The target is a DUF1033 family protein.

Target sequence: MYEVITIRTEYEGWWLFDDLWDYVTELNRFSTLEETEIYYNEQLNKLRKKFKNELVGKYNIHAFYNNCELIYCEDCDDDIQIFHSLIVFKDKQVITMEL

Its site pairs an aromatic patch with an acidic stretch and is addressed here by a 94-residue minibinder. Every structure and outcome below is computed, with interfaces judged from predicted complexes rather than measured.

Starting binder sequence: GKISVLLKDANGNYTFVVIDRKKGFSRVLFGDDVEDPDEVKELAERIFEVVREYFPGIKKPKVIPRIPIEKLLEKKELPVVKSLEELREFLKSR

Predicted complex (target, then binder):
């Protein structure tokens, strides 16, 4: 079972903190890798059209942001960046997608 | 109503621990010197183990990486502990 999720978090998605499923904004499930790769690439293209900035980090996870989408962190006494990250799981384990 | 403390490691890097007893939550905030997600998660879990020993109703901490810790240090005077055992002693006194 493959799951492709987008999460909206105060950090890039490759940190993979335990509470990440609380921040899912989009989720789709597939039974095959081939279907998953097609959807994943479609989602990459969609996010690249929607967001001006893109980072790639650990596990080849892509994080997208617009500079003006911030949230106030009271403990930091500062604004912090909001990220939208595309992550793929197989049987609840993160997997690395090529391309 | 918050307990705020800095955990300083042997390399001089800070982790910021915040406990809000009234709202029942905690936060663990890391500076931009931390790059390994597994190390961050492991330390946050060990910190939570210490925190819940003294505040058993507290929720698992929200972890925030890569905050501007230097700017925070310029604005606030915070207690500093140098180990999880010192953190334990600090919380025991609270």

The aromatic patch comprises target Y11, W15 and F17, which meet the binder's first helix and fourth strand. The acidic stretch, target E74 to D78, faces the other strands and the second helix. All mutations are in the binder, and the starting design is the first lead.

## Mutant 1

K8E+V63L ranks higher than the starting design and becomes the current lead. Binder position 8 has no stable target contact either way. In the fourth strand, L63 rests against target F17 as valine did, and neighboring I64 now meets target I80. Leucine's longer reach may suit the aromatic ring, although its effect is not isolated.

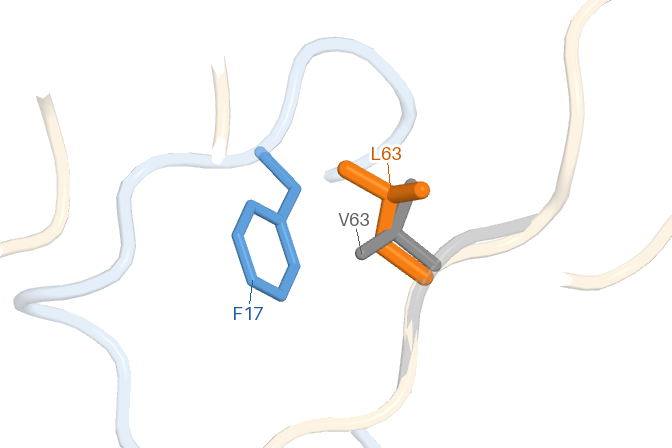
V63L beside target F17, with the old side chain gray, the new one orange and target residues blue. In every panel, a dashed line is a polar contact in that particular model; the text follows the consensus of the predictions, so the two can differ.

## Mutant 2

K41E+K60I is predicted to diminish binding sharply. In the current lead, binder K41 in the first helix lies against target F17 and hydrogen-bonds to the L16 backbone, while loop residue K60 pairs with target D18. The mutant yields no reliable complex, plausibly because both positive charges vanish near an acidic surface.

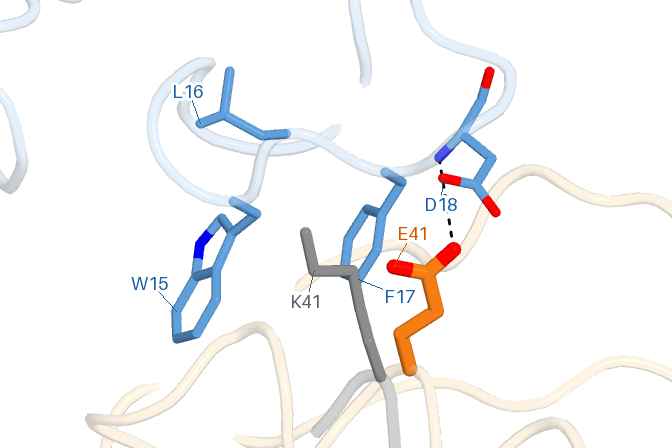
K41E with target W15, L16, F17 and D18.

## Mutant 3

E35M+P65V ranks lower. Binder loop position 35 only grazes target W15 in either form. In the fourth strand, V65 keeps proline's contacts with target Y11, W15 and F17, but adjacent R66 leaves W15 for target E12, and I64 loses target I80. Proline may help hold this segment in shape.

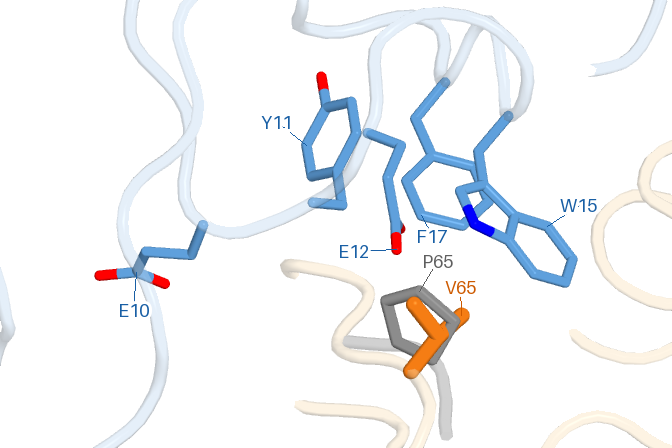
P65V with target E10, Y11, E12, W15 and F17.

## Mutant 4

K71T+L72F is expected to hurt. In the binder's second helix, threonine gives up the salt bridge to target D78, while phenylalanine retains leucine's contact with target C76. Binder V34 also loses target W15. The missing charge pair may contribute, but the mutations are not separated.

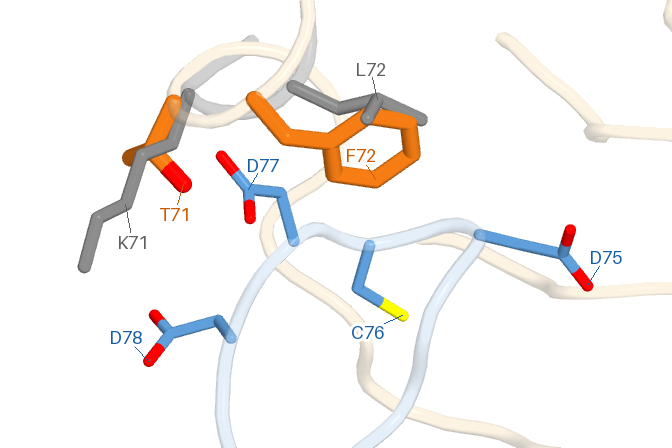
L72F and K71T with target D75, C76, D77 and D78.

## Mutant 5

With D36N+K76E, the design ranks lower. Neutral asparagine cannot keep the salt bridge from binder loop position 36 to target K58. Binder K76 only brushed target E74 and D75, and its acidic replacement makes no lasting contact. Both changes probably weaken the charge match.

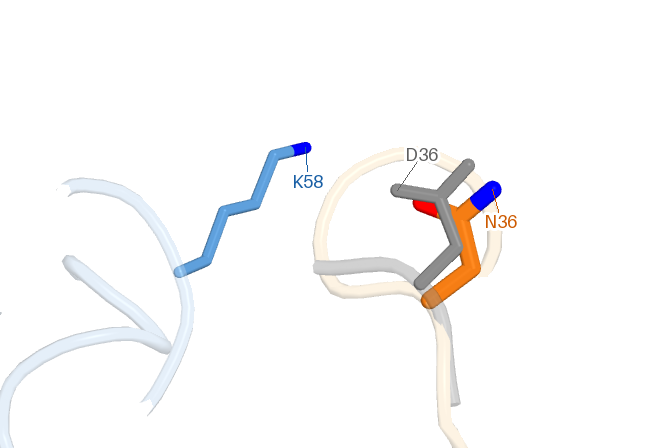
D36N beside target K58.

## Mutant 6

F16P+L63I is predicted to diminish binding. Binder F16 lay against target D75, a contact proline loses, while I63 still meets target F17. Binder V34 and D38 also release target W15 and K58, respectively. Proline lacks a backbone NH and may disturb the second strand.

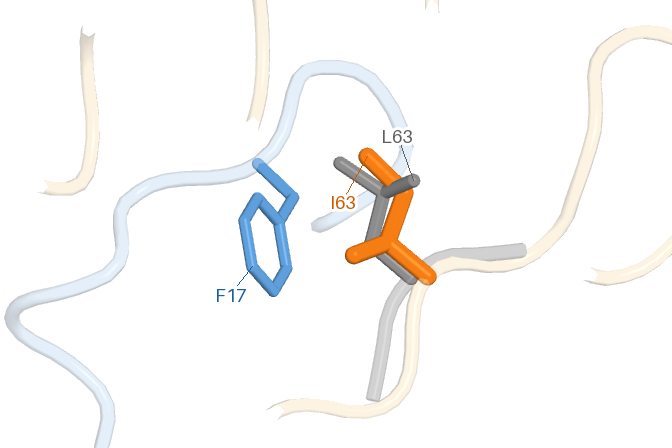
L63I beside target F17.

## Mutant 7

R66W+K75V ranks about level with the current lead, which is retained. Tryptophan broadens the contact of binder loop position 66 from target W15 to include E12 and W14. In the second helix, valine forfeits the salt bridge to target D77, and binder D38 loses target K58. The gains and losses may cancel.

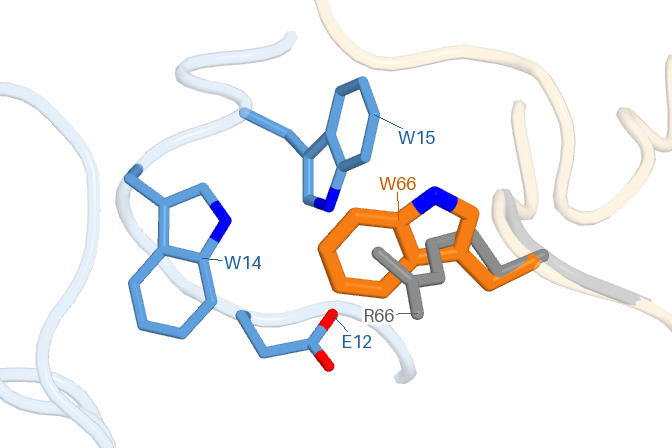
R66W with target E12, W14 and W15.

## Mutant 8

V18E+P65F ranks far lower, and no dependable binding arrangement emerges. Binder V18, in the second strand, sat against target D75, where glutamate could be repelled. Phenylalanine may also be too large for the space proline occupies against the aromatic patch.

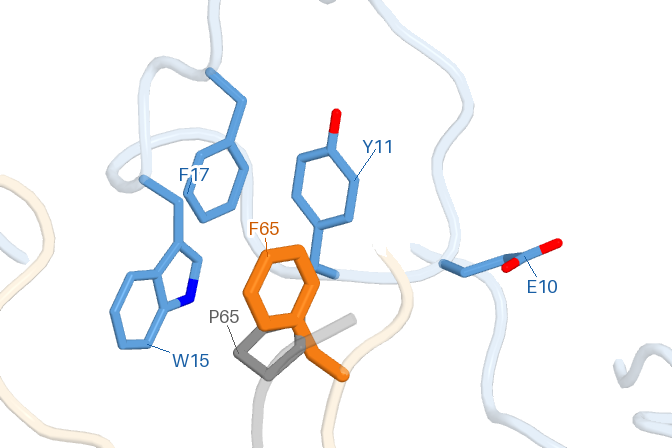
P65F with target E10, Y11, W15 and F17.

## Mutant 9

L63I+P65F is expected to hurt severely. Both original side chains meet target F17, and the mutant cannot be placed with confidence. Because I63 still allowed a complex in mutant 6, the bulky F65 is the likelier cause.

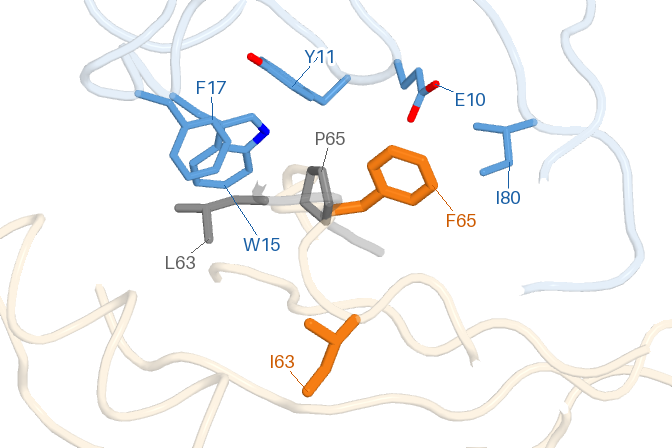
P65F and L63I with target E10, Y11, W15, F17 and I80.

## Mutant 10

For V18I+L63H, the prediction is greatly diminished binding. Again, no reliable complex forms. Isoleucine adds bulk beside target D75, and histidine puts a polar ring where leucine met target F17. Either could be responsible.

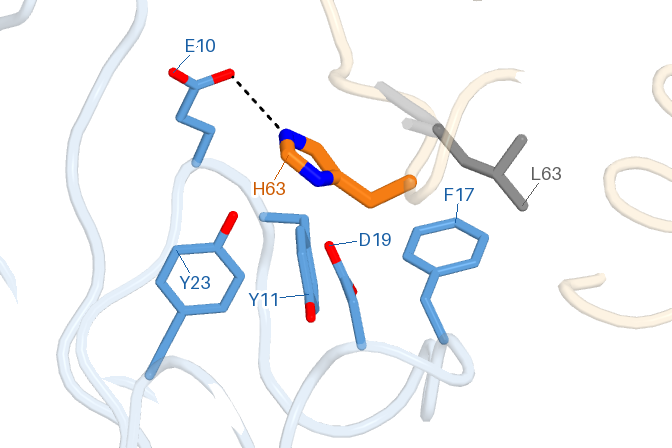
L63H with target E10, Y11, F17, D19 and Y23.

## Mutant 11

K2E+K41Q ranks lower. Binder K2, in the first strand, formed salt bridges with target E74 and D75, whereas glutamate places like charge beside D75. Q41 preserves the hydrogen bond to the target L16 backbone and the F17 contact. Charge reversal is the more obvious explanation, although packing against target D75, W15 and I80 also thins elsewhere.

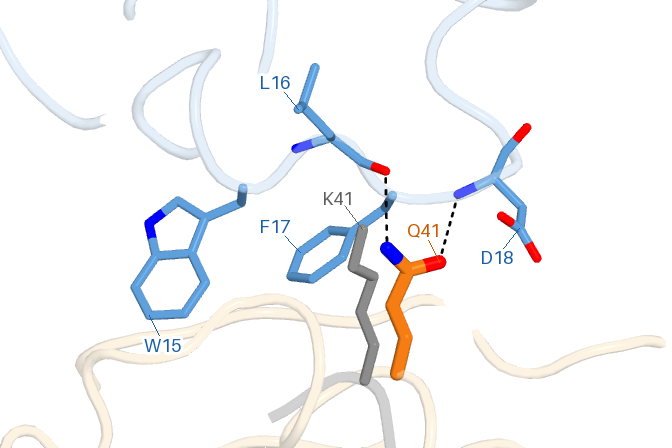
K41Q with target W15, L16, F17 and D18.

## Mutant 12

K41V+L63F is expected to hurt substantially. Both new side chains still touch target F17, but valine cannot supply the hydrogen bond to the target L16 backbone. Binder E45 also ends up near like-charged target D18. The lost bond and crowding by phenylalanine may each matter.

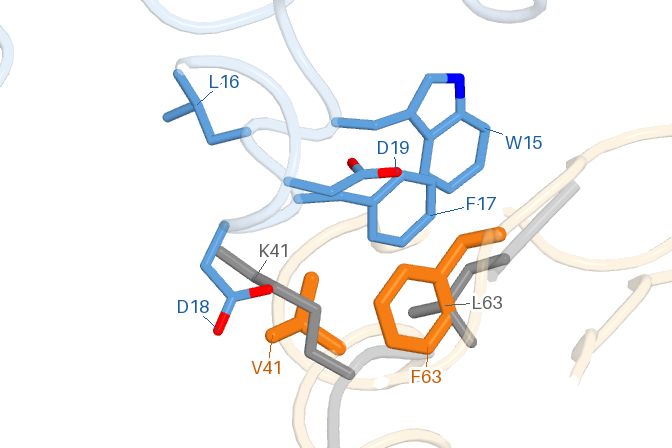
K41V and L63F with target W15, L16, F17, D18 and D19.

## Mutant 13

L29Y+V51I is predicted to boost binding, and both mutations join the current lead. In the binder's third strand, L29 only skimmed target C73, D75 and C76. Tyrosine lies against all of them and hydrogen-bonds to D75, although binder I67 loses target C76 and binder K75 loses its salt bridge to target D77. Position 51 has no stable target contact, so tyrosine's ring and hydroxyl probably explain the gain.

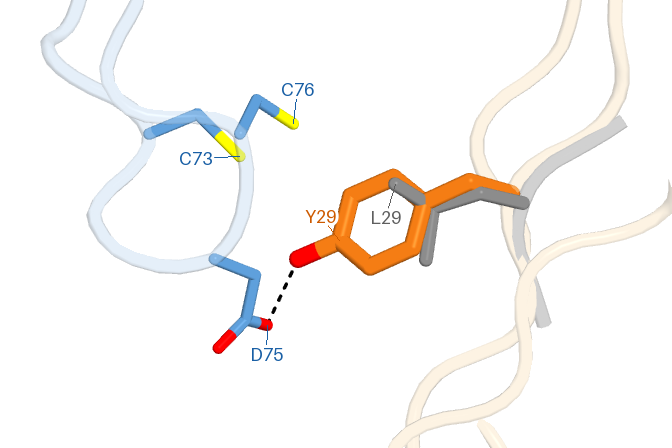
L29Y with target C73, D75 and C76.

## Mutant 14

A10E+L72I leaves the ranking essentially unchanged and is not adopted. Binder loop position 10 stays clear of the target, and I72 meets target C76 as leucine did. New contacts from binder I67 to target I80 and binder K76 to the target D75 backbone bring no evident benefit.

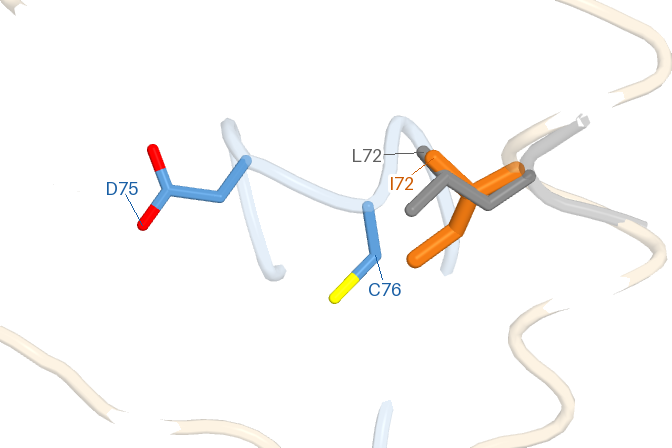
L72I with target D75 and C76.

## Mutant 15

L72I+R94Q is expected neither to help nor to hurt, so the current lead stands. The binder's terminal residue makes no stable target contact, and I72 again rests on target C76. Binder K71 loses its salt bridge to target D78, suggesting that this pair is not essential.

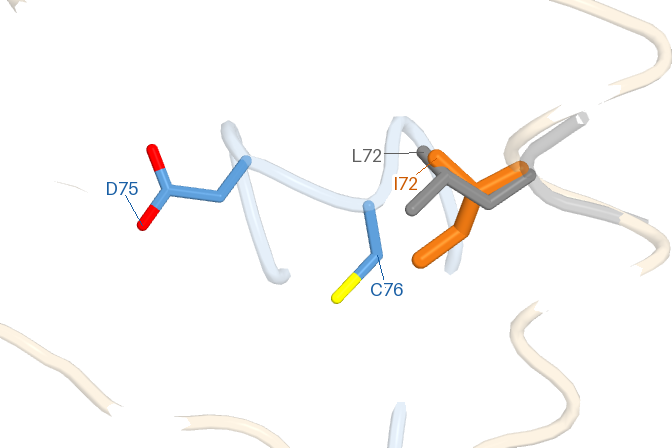
L72I beside target D75 and C76.

## Mutant 16

D38A+P65Y ranks far lower. Alanine removes the first helix's salt bridge to target K58, and tyrosine keeps target Y11 and F17 but loses W15. The binder shifts, with its V34 and V40 also leaving W15. As with phenylalanine, a large ring at position 65 appears to fit poorly.

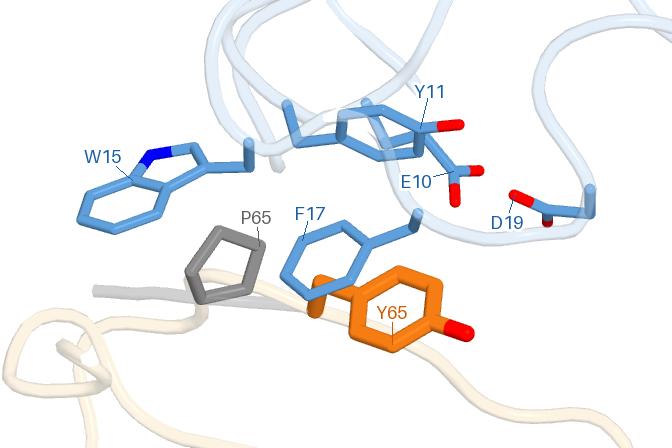
P65Y with target E10, Y11, W15, F17 and D19.

## Final design and target preferences

The best design is mutant 13, carrying K8E+L29Y+V51I+V63L. It ranks far higher than the starting design, and its interface is predicted with confidence.

Final binder sequence: GKISVLLEDANGNYTFVVIDRKKGFSRVYFGDDVEDPDEVKELAERIFEVIREYFPGIKKPKLIPRIPIEKLLEKKELPVVKSLEELREFLKSR

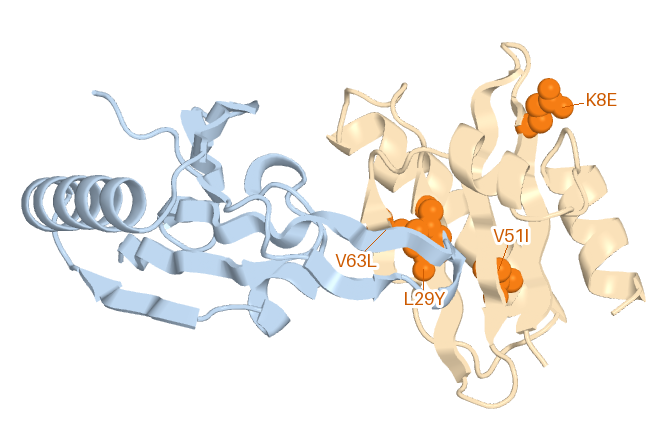
The final complex, with the target pale blue, the binder pale orange and side chains that differ from the start as orange spheres.

These preferences are inferred from paired mutations. Against target Y11, W15 and F17, the predictions favor modest nonpolar side chains: binder V34, P37, V40, L63 and P65. Binder position 41 appears to need a long side chain, such as lysine, that can lie along F17 and donate a hydrogen bond to the target backbone.

Around target D75, the predictions favor packing from binder F16 and V18, positive charge from K2 and R27, and the ring and hydroxyl of Y29. Leucine or isoleucine at binder position 72 suits target C76. They also favor keeping binder K60 near target D18 and acidic binder residues 36 and 38 near target K58.

The changes to avoid, by these predictions, are aromatic rings at binder positions 63 and 65, proline at 16, and negative charge at 2, 18 or 41.